Scientist: The target is a limonene-1,2-epoxide hydrolase catalytic domain protein from Gammaproteobacteria: MLVTNNEETVKRFCEAWDEMDQDTILSLMSDDAVYHNLPLGPLKGREQIAGSVEGFLKMTASTEFKILTLVADGKRVVTERVDTFAFKDGTMMEELPVLGIFEFDNNGKISSWREYWDMQDWLKRGGPVL

The starting design is a 74-residue minibinder: SAEELAAREEALRRQIRRARRLLRFYYRELRRNRGDEEKREKIEHLIRKAEDLIRRLKERLREVKARRAAAAAS

In silico complex, binder last:
Amino acid sequence: MLVTNNEETVKRFCEAWDEMDQDTILSLMSDDAVYHNLPLGPLKGREQIAGSVEGFLKMTASTEFKILTLVADGKRVVTERVDTFAFKDGTMMEELPVLGIFEFDNNGKISSWREYWDMQDWLKRGGPVL
Amino acid sequence: SAEELAAREEALRRQIRRARRLLRFYYRELRRNRGDEEKREKIEHLIRKAEDLIRRLKERLREVKARRAAAAAS
């Protein structure tokens, strides 16, 4: 049995966002995952998460999750990032500071993904209403 | 071989990431030049070309992923 490195999974996950590859993003998450952007409400399960990811990717031309710091233990991965989005309406979100915490199930899938970021900063930078 | 398919998938993903970085650069240029109709039109053309390239790369990626899934199932 191959043991999947949780750190490697999170790096792959961020690359999938850079690729805007919804199928890979979802495949790295468990069916019962919880995706929580803290300024918003949590999304529970594949259907809610898929709908949100699809909606965001449809309005977006390019994403970049740039990892500045990554810390991992046996159960969690924490990333300090700056995220950049080019929206199709021509607005840009450049290097939004984000802290992401990832937890995993026994199959190495992301079961909890919490994203801490400043909603006021997002809006001041011209981010779309979510 | 499985190794060859894995390498092809990774190469395609790298090309897609590069093309998306280029697209991001073009969107920045579009913003910076919104008062220059001639430059804006040229940048929009480059955006469409990058989008077409990404579309083709994603189709190839989908095909390679399908081959890998079929090989793993057999």

Where do they meet?

Colleague: Every structure and effect here is predicted; nothing is measured. The binder's first helix spans an acidic patch and neighbouring strands. Its Arg13 and Arg17 face the patch, formed by target Glu15, Asp18, Glu19 and Asp21. Binder Arg20, Leu23 and Arg24 lie along target Ala61 to Glu64, while binder Tyr27, Arg28 and Arg31 reach the area around target Ala86, Met92 and Glu94. Each variant is built on and compared with the incumbent, the best design so far.

Scientist: Take R20E. Binder Arg20 hydrogen-bonds to the backbone of target Glu19 and Ala61, rests against Glu19 and Met20, and bonds through its own backbone to Ser62. Would this variant outcompete the starting design?

Colleague: No, it is predicted to lose heavily. No reliable binding arrangement emerges. Glutamate probably brings an unwelcome negative charge beside the acidic patch.

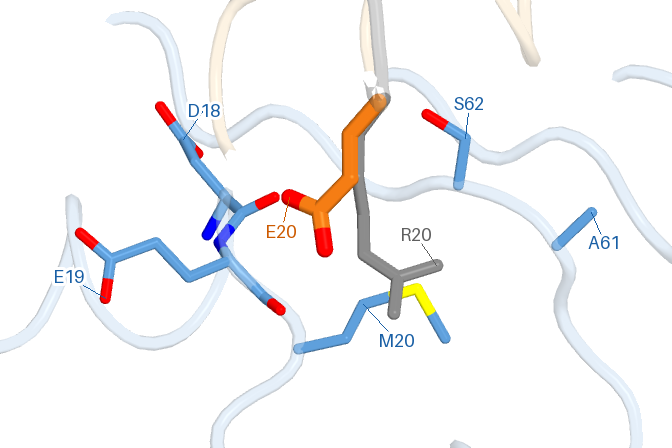
R20E overlaid on the earlier pose near target Glu19, Met20 and Ala61, with the old side chain gray, the new orange and target residues blue. The close-ups each come from a single predicted structure, whose polar contacts are dashed; the description keeps to bonds found in a majority of the models.

Scientist: L61F changes binder Leu61, on the second helix, which only grazes target Asp21. True or false: this variant would outperform the incumbent.

Colleague: False, it is expected to bind less well, and its placement is uncertain. A bulkier ring may fit poorly there, but so faint a contact explains little.

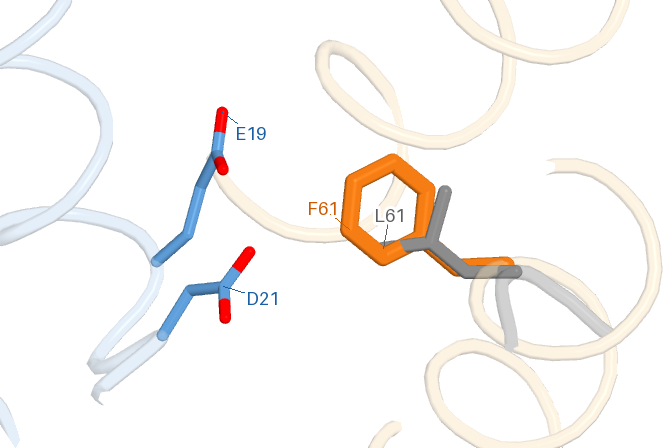
L61F beside target Glu19 and Asp21.

Scientist: R20K puts lysine where binder Arg20 reaches the backbone of target Glu19 and Ala61. Is the effect on affinity enhancing, neutral or detrimental?

Colleague: Strongly detrimental, by prediction, with no dependable pose. Positive charge alone seems insufficient. Lysine lacks arginine's broad, flat end, so shape may matter here.

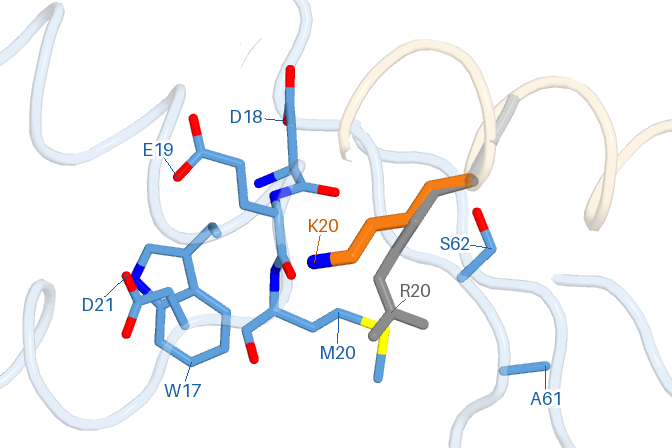
R20K overlaid on the earlier pose near target Glu19, Met20, Ala61 and Ser62.

Scientist: K42E reverses the charge of binder Lys42, a second-helix residue with no lasting target contact. Would you label it gain, loss or neutral?

Colleague: A predicted gain, so K42E joins the incumbent. Glu42 also stays clear of the target, so contacts don't explain it. It might ease repulsion among the binder's many positive side chains.

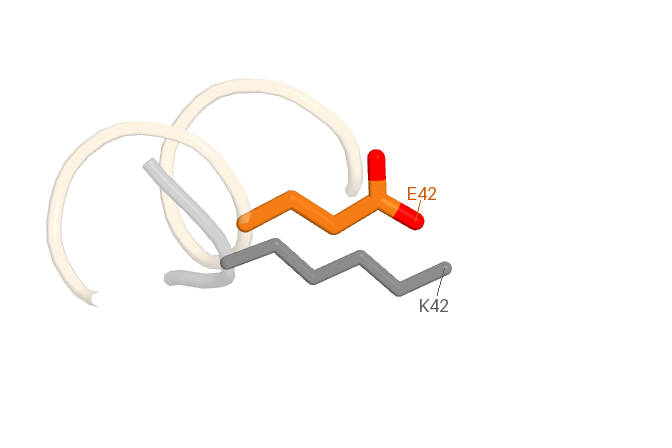
K42E, with no target residue near enough to draw.

Scientist: Consider R20T+R24E. Binder Arg20 touches target Met20, Ala61 and Ser62. Binder Arg24 hydrogen-bonds to target Ser62 and the Thr63 backbone, and forms a salt bridge with Glu64. Does the pair weaken the interaction?

Colleague: Yes, the computed interaction weakens greatly, and the binder has no settled position. Threonine may cover too little surface, and glutamate may repel target Glu64, but their effects can't be separated.

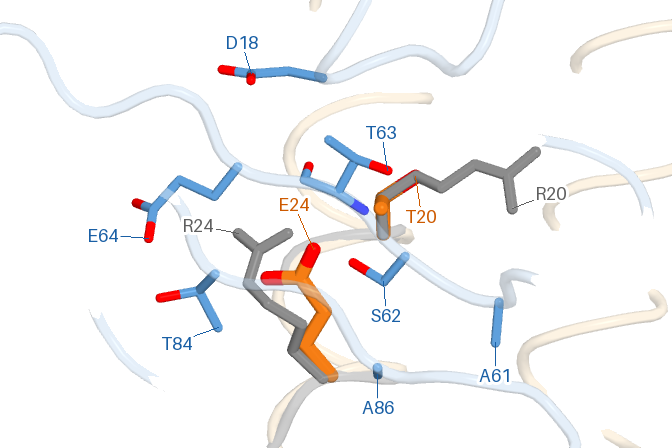
R20T+R24E overlaid on the earlier pose near target Ala61, Ser62 and Glu64.

Scientist: K65R alters binder Lys65, which brushes target Asp21 and Thr24 from the second helix. Would this variant outcompete the incumbent?

Colleague: No, it is predicted to fall far behind, without a trustworthy pose. The charge is preserved, and those marginal contacts don't account for so large a loss.

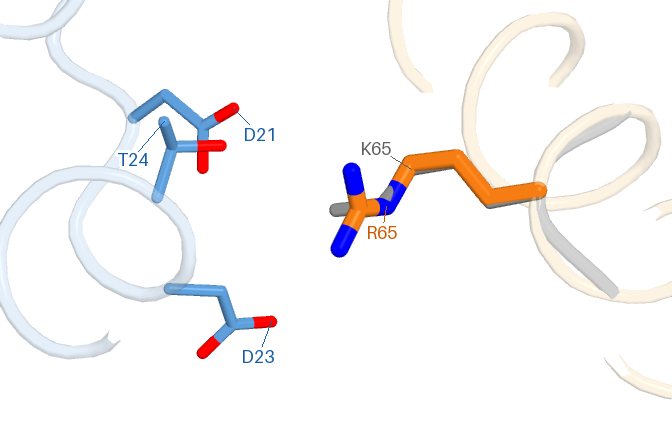
K65R overlaid on the earlier pose near target Asp21, Asp23 and Thr24.

Scientist: Now R17K. Binder Arg17 forms salt bridges with target Glu15 and Glu19 and lies against Asp18, close to the like-charged Arg12. True or false: lysine would bind better.

Colleague: False, it is expected to bind far worse, and the complex becomes uncertain. Arginine's longer reach and spread of hydrogen-bond donors probably let it span those glutamates as lysine cannot.

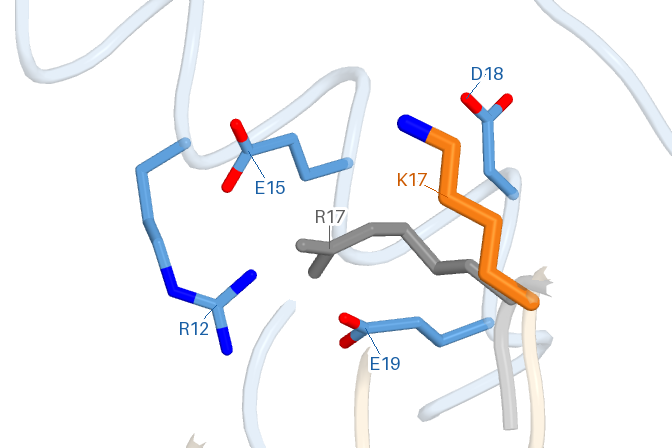
R17K among target Arg12, Glu15, Asp18 and Glu19.

Scientist: In R13N+R24T, binder Arg13 starts out salt-bridged to target Glu19 and Asp21 and hydrogen-bonded to Thr24, while binder Arg24 holds target Ser62 to Glu64. How would you classify the effect?

Colleague: Highly detrimental in the prediction, which offers no firm arrangement. Short, neutral side chains would give up the salt bridges, though neither swap can be blamed alone.

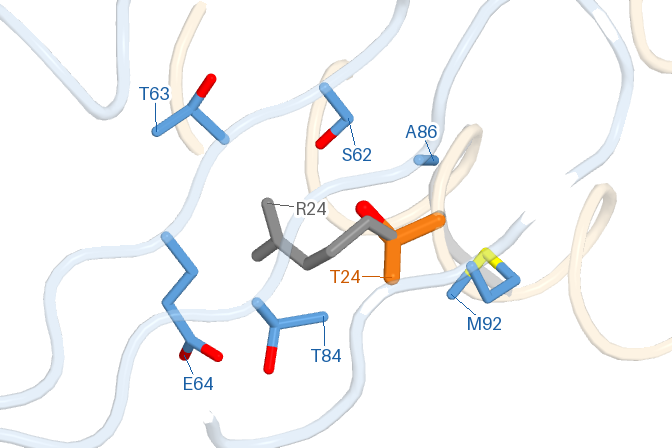
The R24T swap overlaid on the earlier pose near target Ser62, Thr63 and Glu64.

Scientist: R17Q puts glutamine where binder Arg17 bridges target Glu15 and Glu19. Gain, loss or neutral?

Colleague: A large predicted loss, with the binder's placement unresolved. Glutamine can hydrogen-bond but cannot form salt bridges. Together with the lysine result, that suggests this position needs both arginine's charge and its geometry.

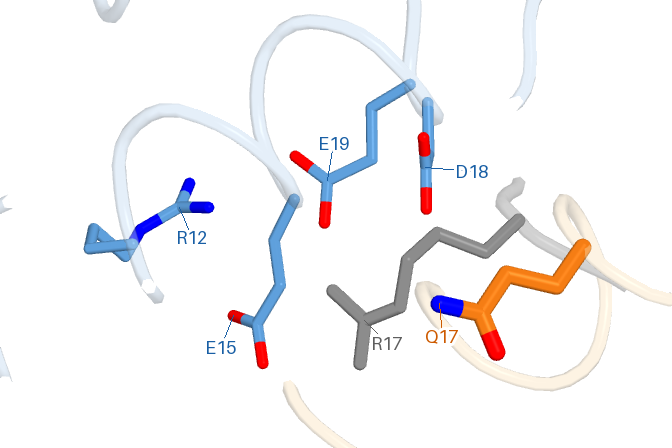
R17Q beside target Glu15, Asp18 and Glu19.

Scientist: L23I+R31Q changes the first helix, where binder Leu23 rests on target Ala61 and binder Arg31 on target Met92. Does it weaken the interaction?

Colleague: No, the modelled interaction tightens, and both swaps are carried forward. Ile23 and Gln31 keep the same partners, while binder Arg28 stops packing against target Glu94. A subtler fit or less crowding of positive charge could help, but the contacts don't reveal why, or which swap matters.

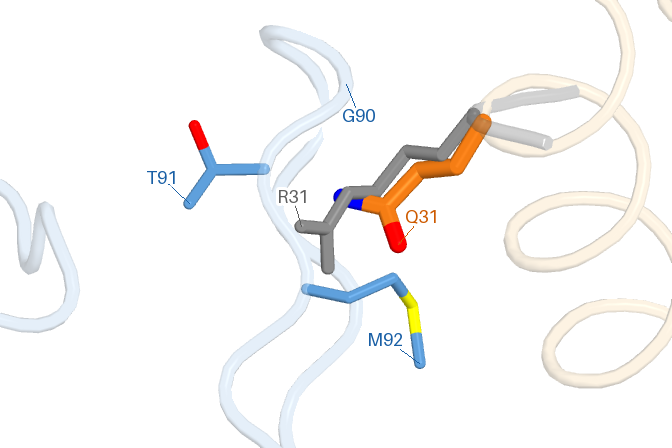
The R31Q swap near target Gly90, Thr91 and Met92.

Scientist: Take R20I+Y27S. Binder Arg20 meets target Met20, Ala61 and Ser62, and binder Tyr27 covers target Ala61, Ala86, Lys88 and Gly90. Would this variant outcompete the incumbent?

Colleague: No, it is expected to lose by a wide margin, with no convincing pose. Serine probably leaves the surface under the ring uncovered, though isoleucine could also be responsible.

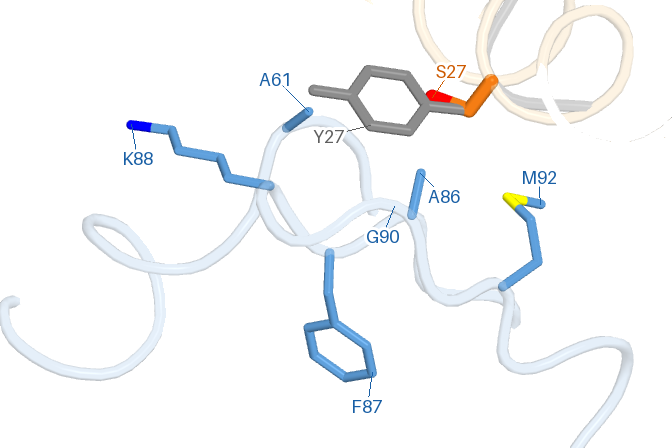
The Y27S swap overlaid on the earlier pose near target Ala61, Ala86, Lys88 and Gly90.

Scientist: R20F puts phenylalanine where binder Arg20 leans on target Met20 and hydrogen-bonds to the Ala61 backbone. True or false: it would outperform the incumbent.

Colleague: True, it is predicted to bind far better and becomes the incumbent. Phe20 nestles against target Glu19, Met20 and Ser62, keeping its backbone bond to Ser62. Binder Ile23 now touches Ser62 too, and binder Lys58 hydrogen-bonds to the backbone of target Glu19 and Met20. The flat ring apparently fills this spot well, while Lys58 satisfies nearby backbone oxygens.

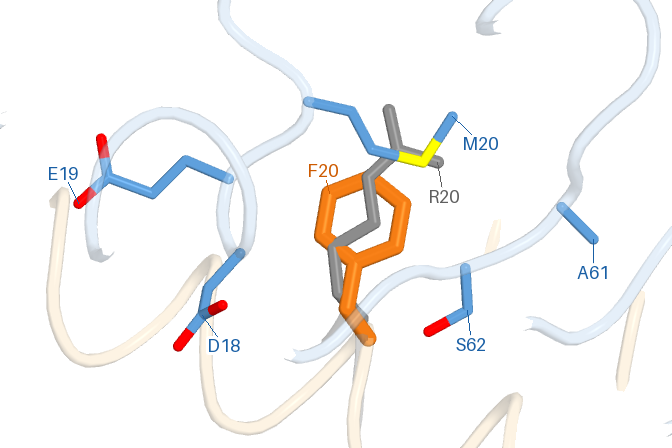
R20F among target Glu19, Met20, Ala61 and Ser62.

Scientist: With R13W+R28Y, the old residues are binder Arg13, salt-bridged to target Glu19 and Asp21, and binder Arg28, which touches target Met92 and pairs with Glu94. Enhancing, neutral or detrimental?

Colleague: Severely detrimental, as computed, and no clear binding mode remains. Aromatic rings presumably can't replace charge pairing at these ends of the interface, although each swap's share is unknown.

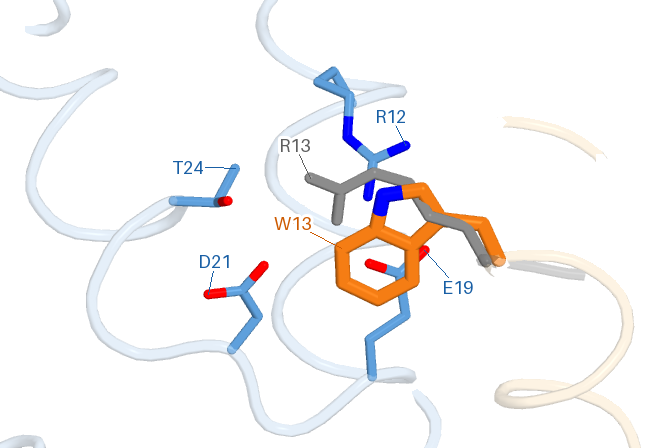
The R13W swap overlaid on the earlier pose near target Arg12, Glu19 and Asp21.

Scientist: F20E replaces binder Phe20, which sits against target Glu19, Met20 and Ser62. How would you label this variant?

Colleague: A heavy predicted loss, lacking a credible pose. As with R20E, glutamate likely suffers beside target Glu19, and here it also sacrifices the ring's packing.

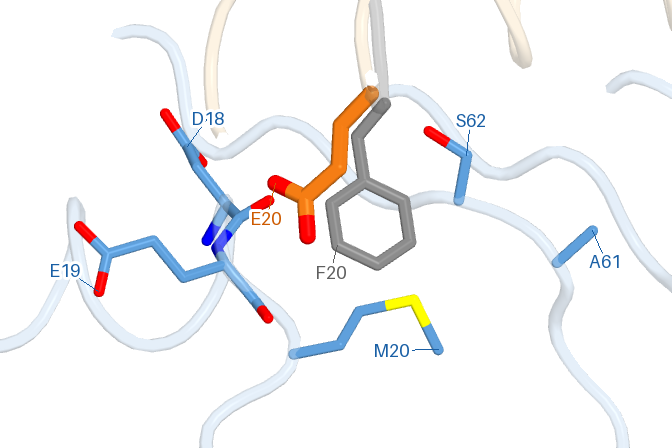
F20E overlaid on the earlier pose near target Glu19, Met20 and Ser62.

Scientist: L46Q changes binder Leu46, on the second helix and without a persistent target contact. Does it weaken the interaction?

Colleague: No, predicted binding is essentially unaffected, and the incumbent stays. Gln46 makes no steady contact either, though binder Arg24 gains packing against target Thr63. This position seems to tolerate a polar side chain.

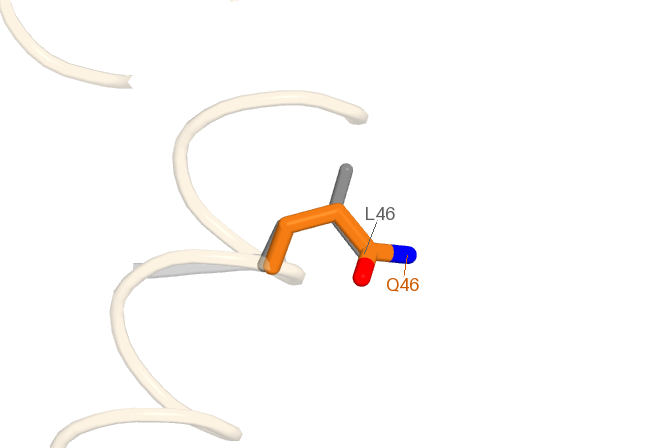
L46Q, with no target residue close enough to show.

Scientist: R24L puts leucine where binder Arg24 bonds with target Ser62, Thr63 and Glu64. Would this variant outcompete the incumbent?

Colleague: Plausibly not; they are predicted to be evenly matched, so Arg24 stays. Leu24 lies against target Ser62, Glu64, Thr84 and Ala86. That broader packing may make up for the missing salt bridge and hydrogen bonds, so charge appears dispensable here.

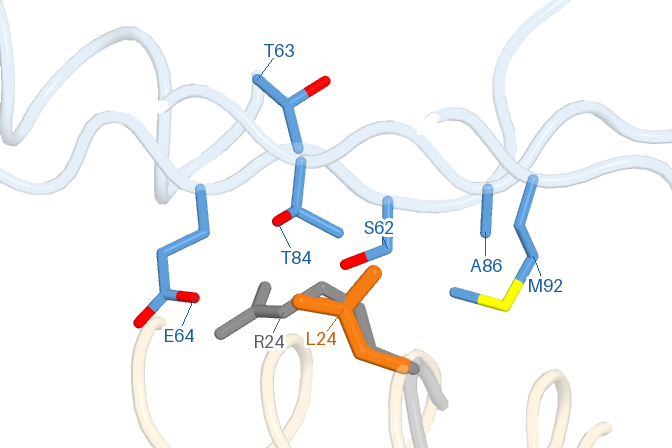
R24L near target Ser62, Glu64, Thr84 and Ala86.

Scientist: F20W enlarges the ring of binder Phe20, which touches target Glu19, Met20 and Ser62. True or false: it would outperform the incumbent.

Colleague: False, its modelled binding is weaker. Trp20 keeps those partners, reaches target Ala61 and hydrogen-bonds to the Glu19 backbone. But binder Ile23 loses target Ala61 and Ser62, and binder Tyr27 loses target Met92. The bigger ring may gain its contacts by displacing its neighbours.

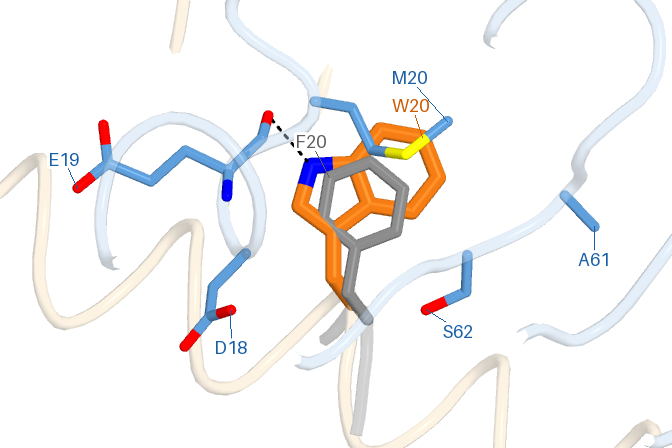
F20W among target Glu19, Met20, Ala61 and Ser62.

Scientist: R17A+R24Y replaces binder Arg17, paired with target Glu15 and Glu19, and binder Arg24, paired with target Glu64. How would you classify it?

Colleague: Very detrimental to predicted affinity, with no well-defined complex. Losing Arg17 is a likely cause, given the single swaps there, but tyrosine's contribution isn't isolated.

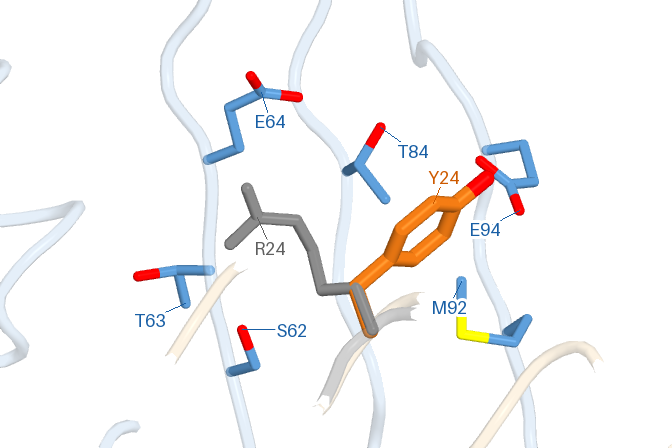
The R24Y swap overlaid on the earlier pose near target Ser62, Glu64 and Thr84.

Scientist: Which design comes out best overall?

Colleague: The one carrying R20F+L23I+R31Q+K42E. It has a confidently modelled interface and is predicted to bind far better than the start.

Its sequence is: SAEELAAREEALRRQIRRAFRLIRFYYRELQRNRGDEEKREEIEHLIRKAEDLIRRLKERLREVKARRAAAAAS

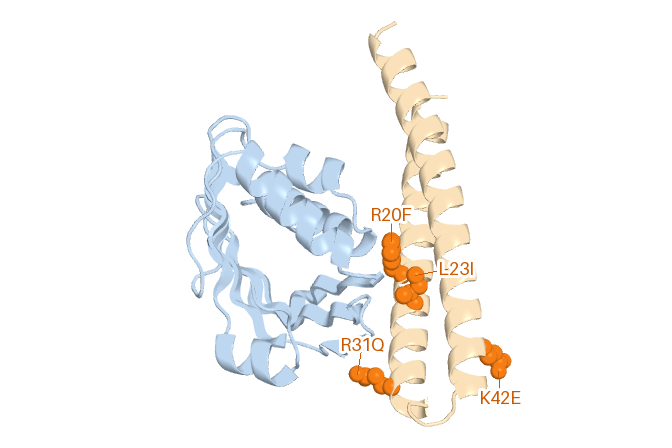
The whole final complex, with the target pale blue, the binder pale orange and side chains that differ from the start as orange spheres.

Scientist: So what does this target want from a binder?

Colleague: The predictions favor a helix with arginines toward the ends of the interface and snug nonpolar packing between them. Binder position 17 has the clearest need for arginine, facing target Glu15 and Glu19. Position 20 does best with phenylalanine against target Glu19, Met20 and Ser62, supported by binder Lys58.

They also favor keeping binder Arg13 and Arg28 for salt bridges and Tyr27 for covering the strands, and adopting Ile23 with Gln31, though all that evidence comes from paired swaps. Position 24 accepts arginine or leucine, and glutamate is preferred to lysine at 42, away from the interface.

The swaps they disfavor include lysine or glutamine at 17, and glutamate, lysine or an oversized ring at 20. Phenylalanine at 61 and arginine at 65 are also best avoided, even though those binder positions only skim the target.